Scientist: The target is a STAS/SEC14 domain-containing protein from unclassified Deltaproteobacteria: MSEIVIDHSCKPIIFAKFTGPPEDQGILKYLDASDVDIARGEPYVLILEAMKLDTLSTTQRKLFASWIETNRLEIQRLCAGQAYVVPSVLQRMVIRSIFMLQPMPVAYKVFSTPKEAWEWCLERLEENNVTFEERIRTCPISA

The starting nanobody, numbered sequentially like the target, is: QVQLVESGGGLVQPGRSLRLSCAASGYSRRIFRMAWYRQAPGKQRELVASITIIGLTDYADSVKGRFTISRDNGKNTVYLQMNSLKPEDTAVYYCNVGGELYWGQGTQVTVSS

This is the structural model for those sequences.
Amino acid sequence: MSEIVIDHSCKPIIFAKFTGPPEDQGILKYLDASDVDIARGEPYVLILEAMKLDTLSTTQRKLFASWIETNRLEIQRLCAGQAYVVPSVLQRMVIRSIFMLQPMPVAYKVFSTPKEAWEWCLERLEENNVTFEERIRTCPISA
Amino acid sequence: QVQLVESGGGLVQPGRSLRLSCAASGYSRRIFRMAWYRQAPGKQRELVASITIIGLTDYADSVKGRFTISRDNGKNTVYLQMNSLKPEDTAVYYCNVGGELYWGQGTQVTVSS
Repeated sequence: MSEIVIDHSCKPIIFAKFTGPPEDQGILKYLDASDVDIARGEPYVLILEAMKLDTLSTTQRKLFASWIETNRLEIQRLCAGQAYVVPSVLQRMVIRSIFMLQPMPVAYKVFSTPKEAWEWCLERLEENNVTFEERIRTCPISA
Repeated sequence: QVQLVESGGGLVQPGRSLRLSCAASGYSRRIFRMAWYRQAPGKQRELVASITIIGLTDYADSVKGRFTISRDNGKNTVYLQMNSLKPEDTAVYYCNVGGELYWGQGTQVTVSS
């Protein structure tokens, strides 16, 4: 059974991971948490790791797209970038299909490893003049 | 500031119906997901039903087939049609927006002879 893990311990980097094929309950939990992050009103970057993203149904892809549409202005104002950690081209195609329905309004990039995503997110924070504690320069997520 | 106002609760006999409504105000954008939760005395608050802006619904197993959630996106209003009510449905029903962001005051539903 799939589970969503959300880690705020290294803000402004927010890390989320689907541990298996995303299911409706996990997707809704992730999107509810994203609503909280938006409502907090602080600049952030997101890393989403999802090894089985290719299992998303059409309805599930529309859920992600509709969340982006609903929150477009807040994402533009607060999010400095979105990084996706996925294993293959299949998951990258799913991400593109969601963004064809509703374009991501901020910079995004796809990576094979959390370390690469972390480094990119630090660059996004610096480029957007978002301050952060020096301790987060080292990625705590090794796998 | 966001305010959620529930209405439609009351005392009814088993087998009867009630319709709850909740209007959200003060929200500056469309609401992605609206939900009903309930809490019986001495119990934890539990999800009853939720509905997203695209109409995807989720129901607790105990209410499937008896309760129907719906929404009016133009009014930021969510409804819960509760049919075939049982004494076990007795609880305070709370409107919810944004997962755990905003909660209403609650409306009491009592199902009793």

All structures and changes in binding here are predictions, not measurements.

What does F32I, in the nanobody's CDR1, do in round one?

Colleague: Computed binding goes down sharply. Phe32 rests against the target's Leu31, Ser66 and Trp67, but with isoleucine the complex cannot be modelled reliably. A shorter, branched side chain probably cannot replace the flat ring.

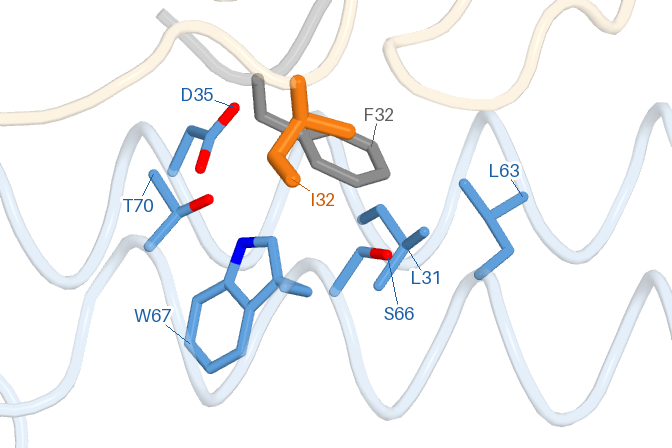
F32I near target Leu31, Ser66 and Trp67, with the old side chain gray, the new one orange and target residues blue. Only one of the repeated predictions is pictured each time, with dashes for its possible hydrogen bonds; some don't hold up in repeat predictions, and the text doesn't count them.

Scientist: And R29L, in the same loop?

Colleague: It is predicted to bind far more weakly. Arg29 hydrogen-bonds to the target's Asn71 and lies against Glu74. Leucine offers neither a side-chain donor nor a positive charge, which may be why no dependable placement emerges.

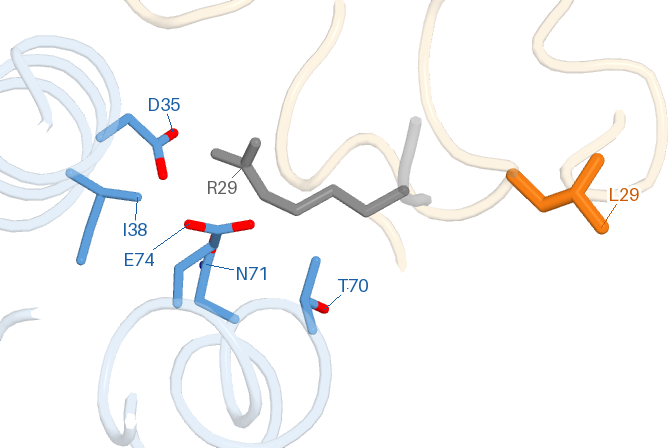
R29L laid onto the parent's pose, near target Asn71 and Glu74.

Scientist: What about R29Y together with R30E?

Colleague: The pair underperforms badly in silico, leaving the binding geometry uncertain. Besides removing Arg29, it replaces Arg30, which forms a salt bridge with the target's Glu69, with a like charge that could repel it. Either mutation could be responsible.

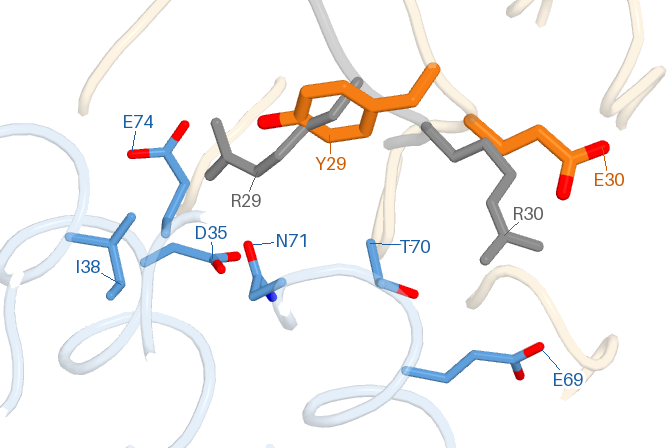
R29Y and R30E laid onto the parent's pose, near target Glu69, Asn71 and Glu74.

Scientist: Next is F32M with I54L, in CDR2.

Colleague: Computed binding falls steeply, with no trustworthy model of the complex. Methionine lacks Phe32's ring, and leucine shifts the branch point of Ile54, which touches the target's Lys62 and Leu63. Shape may matter beyond hydrophobicity, though the two effects cannot be separated.

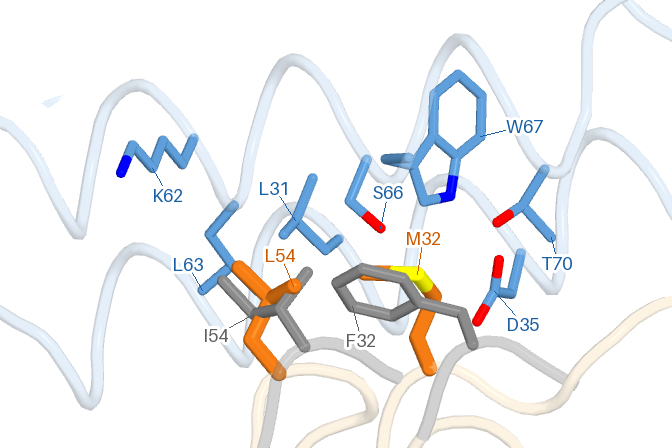
F32M and I54L near target Leu31, Lys62, Leu63, Ser66 and Trp67.

Scientist: How do R30L and R33Q fare together?

Colleague: Much weaker binding is predicted, and the nanobody's position is unresolved. In the parent sequence, Arg30 pairs with the target's Glu69, while Arg33 pairs with Asp32 and leans on Leu28. Neutral replacements forfeit both salt bridges, a plausible cause.

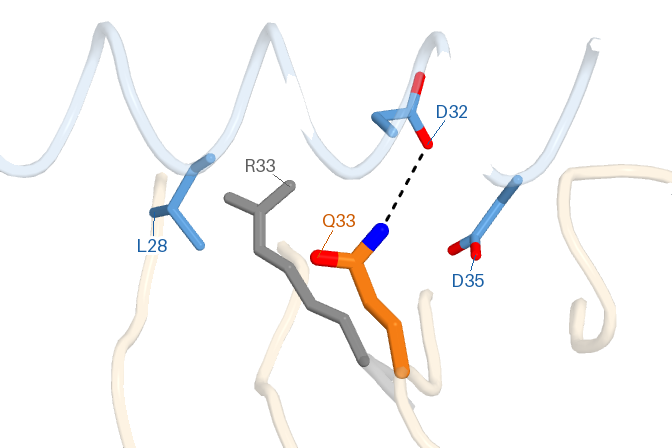
R33Q near target Leu28, Asp32 and Asp35.

Scientist: What happens with G98Y in CDR3?

Colleague: It underperforms in silico. Gly98 only grazes the target's Asp32, Asp35 and Val36. Tyrosine settles against Asp35, but the nanobody's Leu101 loses contact with target Ala39, so the bulk may be displacing the loop.

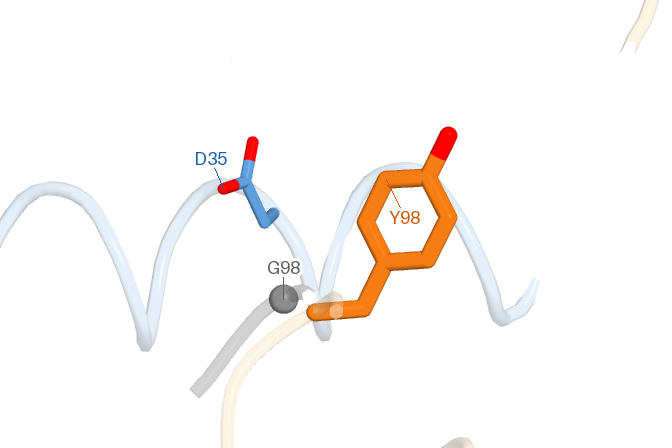
G98Y beside target Asp35.

Scientist: And R29Y alone?

Colleague: Computed binding drops a long way, so this mutation is damaging even without R30E. No reliable arrangement replaces Arg29's contacts with target Asn71 and Glu74. Tyrosine can donate a hydrogen bond, which suggests that charge or flexibility is what is missing.

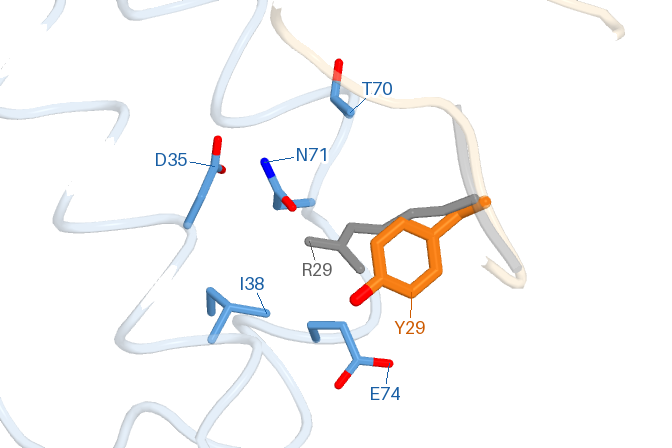
R29Y near target Thr70, Asn71 and Glu74.

Scientist: What does R29K do?

Colleague: It is predicted to bind more tightly and becomes the parent sequence. Lysine keeps the hydrogen bond to the target's Asn71 and adds a salt bridge to Glu74, consistent with this site favoring a flexible cation. The nanobody's Phe32 and Ile53 also reach target Leu63 and Thr70 respectively, while Arg33 fits less snugly against Asp32 but keeps its salt bridge.

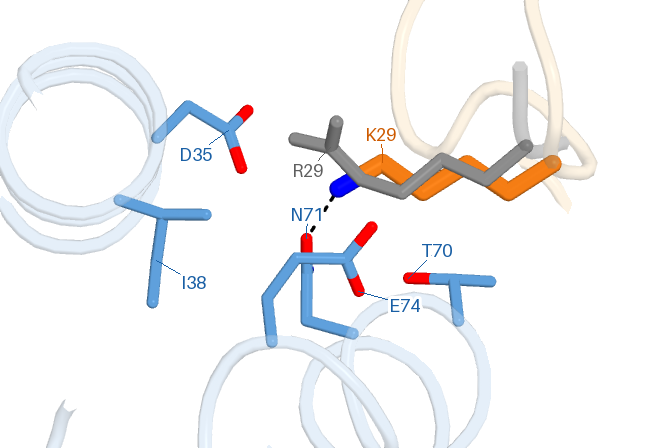
R29K near target Thr70, Asn71 and Glu74.

Scientist: Next round, L56Y in CDR2?

Colleague: Computed binding goes up, and this is the new parent sequence. Leu56 touched only the target's Leu63. Tyrosine also reaches Leu28, Thr59 and Asp24, hydrogen-bonding to the last, so a ring with a polar tip seems to suit this mixed surface. The nanobody's Ile54 picks up target Ser66, though the contacts Phe32 and Ile53 just gained disappear.

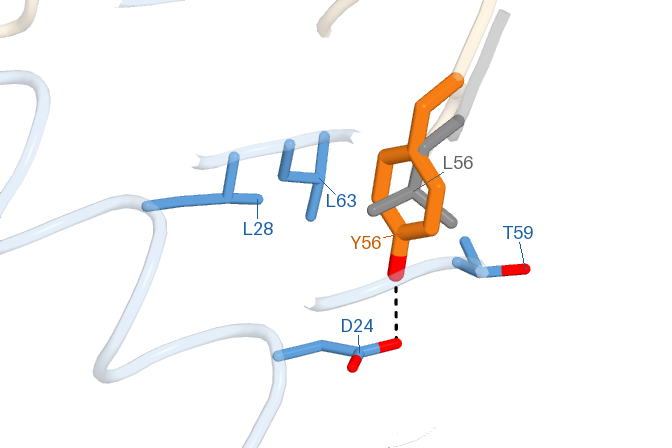
L56Y near target Asp24, Leu28, Thr59 and Leu63.

Scientist: And Y56A?

Colleague: It underperforms by a wide margin in silico. Alanine only brushes the target's Leu63, giving up the Asp24 hydrogen bond and the ring's other contacts. That points to a substantial contribution from Tyr56.

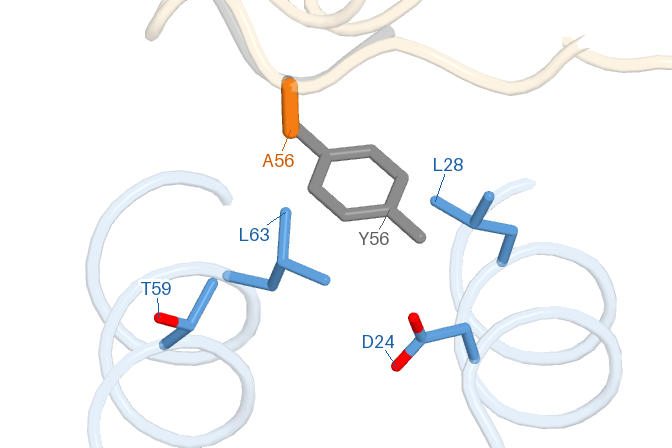
Y56A near target Asp24, Leu28, Thr59 and Leu63.

Scientist: What about Y56E?

Colleague: That is predicted to bind more weakly than the tyrosine parent. Glutamate still meets the target's Thr59 and Leu63, perhaps explaining a smaller loss than with alanine. But it misses Leu28 and Asp24, and its charge is a poor match for aspartate.

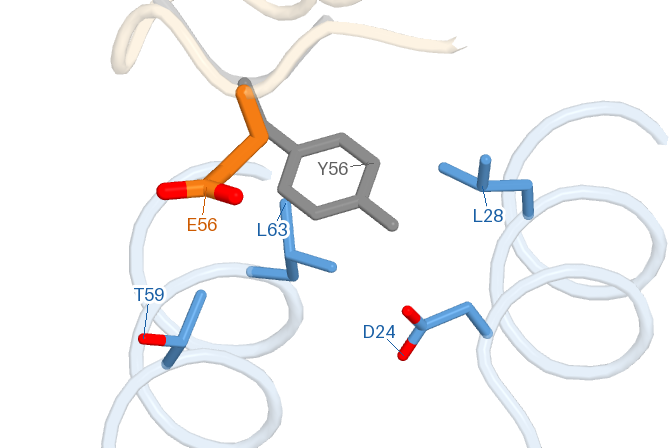
Y56E near target Asp24, Leu28, Thr59 and Leu63.

Scientist: Back in CDR3, how does G98Q do?

Colleague: Computed binding goes down. Glutamine contacts the target's Asp35 and Ala39 more fully than glycine did, yet the nanobody's Leu101 again loses Ala39. As with tyrosine, the added contact apparently does not repay the disturbance to the loop.

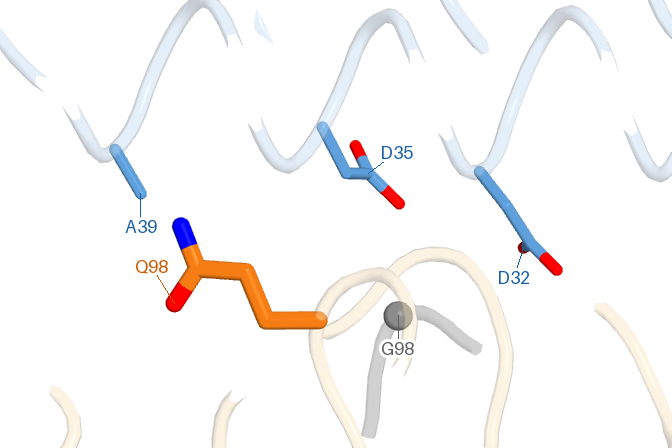
G98Q near target Asp32, Asp35 and Ala39.

Scientist: And T52L, in CDR2?

Colleague: It is predicted to bind much more weakly. Thr52 sits against the target's Leu63, whereas leucine meets Leu28. Despite some new contacts elsewhere, the nanobody's Arg33 loses target Leu28, Ile54 loses Lys62, and Tyr56 lies less closely against Asp24. The larger side chain probably crowds its neighbors.

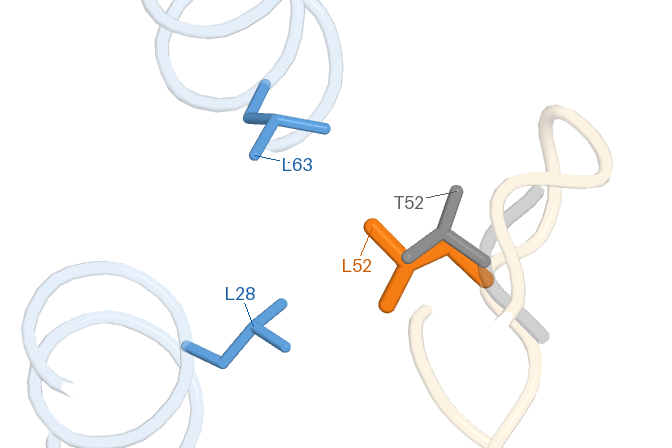
T52L near target Leu28 and Leu63.

Scientist: What does R33S do in CDR1?

Colleague: In silico it underperforms heavily. Serine scarcely reaches the target's Asp32, so arginine's salt bridge and its contact with Leu28 both go. The nanobody's Ile54 also loses target Lys62. Length and positive charge both appear valuable at position 33.

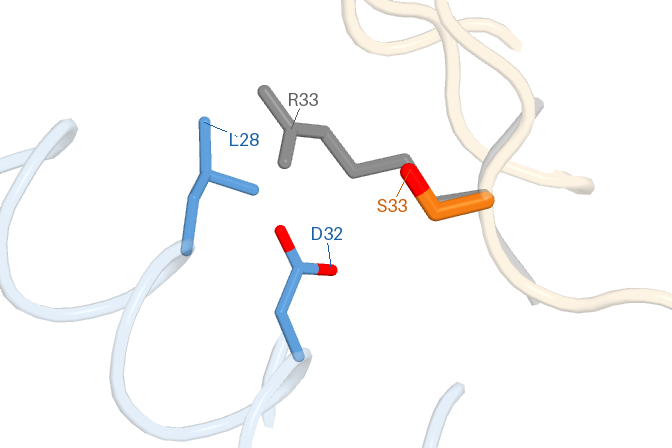
R33S near target Leu28 and Asp32.

Scientist: How about F32Y with T52V?

Colleague: The pair outperforms the parent sequence in silico and replaces it. Tyr32 keeps phenylalanine's contacts with the target's Leu31, Ser66 and Trp67, adds Thr70, and hydrogen-bonds to Ser66 and the Leu63 backbone. Valine, shaped like threonine but nonpolar, stays against Leu63. Meanwhile the nanobody's Asp58 gains target Leu28 and Leu101 loses Ala39. The hydrogen bonds are an appealing explanation, but neither mutation appears alone, so neither can take the credit.

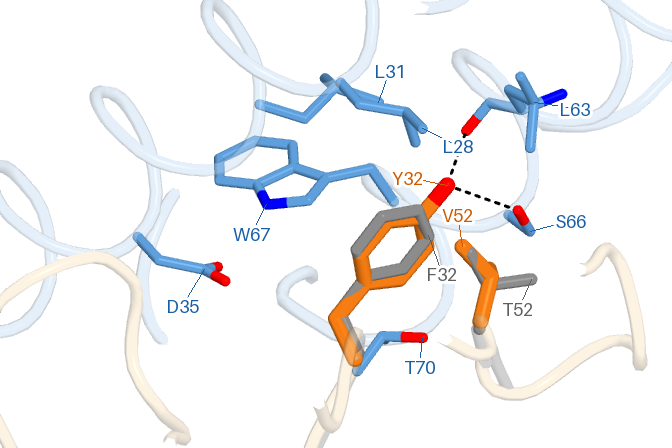
F32Y and T52V near target Leu31, Leu63, Ser66, Trp67 and Thr70.

Scientist: And Y32A?

Colleague: Computed binding plunges, and the complex has no credible placement. Alanine removes both the ring beside the target's Leu31 and Trp67 and the hydroxyl that made the hydrogen bonds. Like the isoleucine result, this suggests an aromatic anchor is needed.

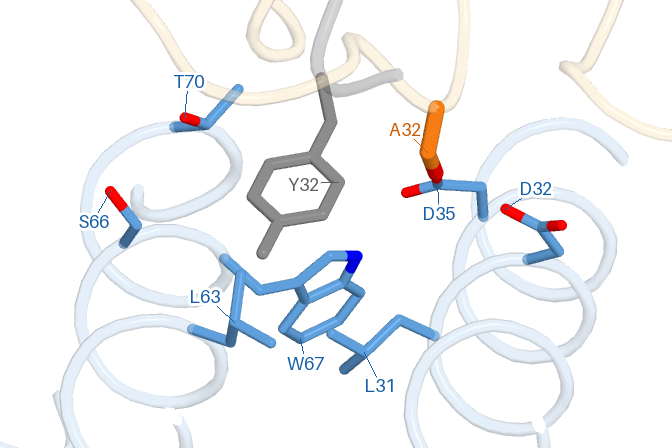
Y32A near target Leu31, Leu63, Ser66 and Trp67.

Scientist: Which design comes out best overall?

Colleague: The one carrying R29K, F32Y, T52V and L56Y. It is predicted to bind far more tightly than the starting nanobody, with a confidently modelled interface. Its sequence is: QVQLVESGGGLVQPGRSLRLSCAASGYSKRIYRMAWYRQAPGKQRELVASIVIIGYTDYADSVKGRFTISRDNGKNTVYLQMNSLKPEDTAVYYCNVGGELYWGQGTQVTVSS

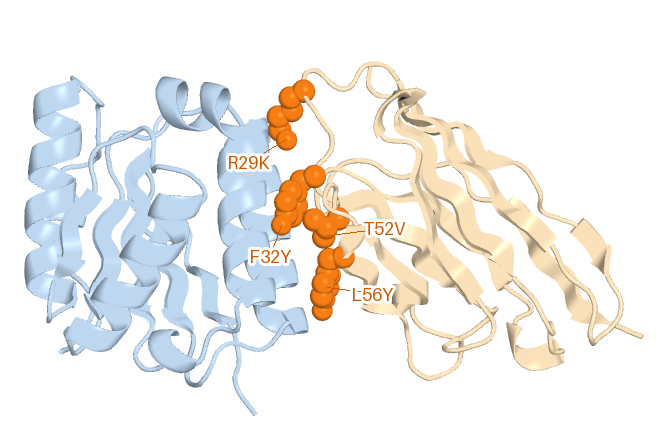
The whole final complex, with the target pale blue, the nanobody pale orange and the mutated side chains as orange spheres.

Scientist: So what does this target want from a binder?

Colleague: The predictions favor aromatic rings on its helical face, with positive charges nearby. Binder position 32 suits a ring against target Leu31, Ser66 and Trp67, and position 56 a tyrosine spanning Asp24, Thr59 and Leu63. Arg33 should stay paired with target Asp32. Lysine is preferred at 29, beside target Asn71 and Glu74, although its salt bridge is absent from the final model. Arg30, facing target Glu69, and Ile54, against Lys62 and Ser66, seem worth keeping, but neither was changed alone. Position 52 favors a compact, branched side chain against target Leu63, and 98 does best as glycine.

The predictions argue against uncharged residues at 29 or 33, non-aromatic ones at 32, alanine or glutamate at 56, and extra bulk at 52 or 98.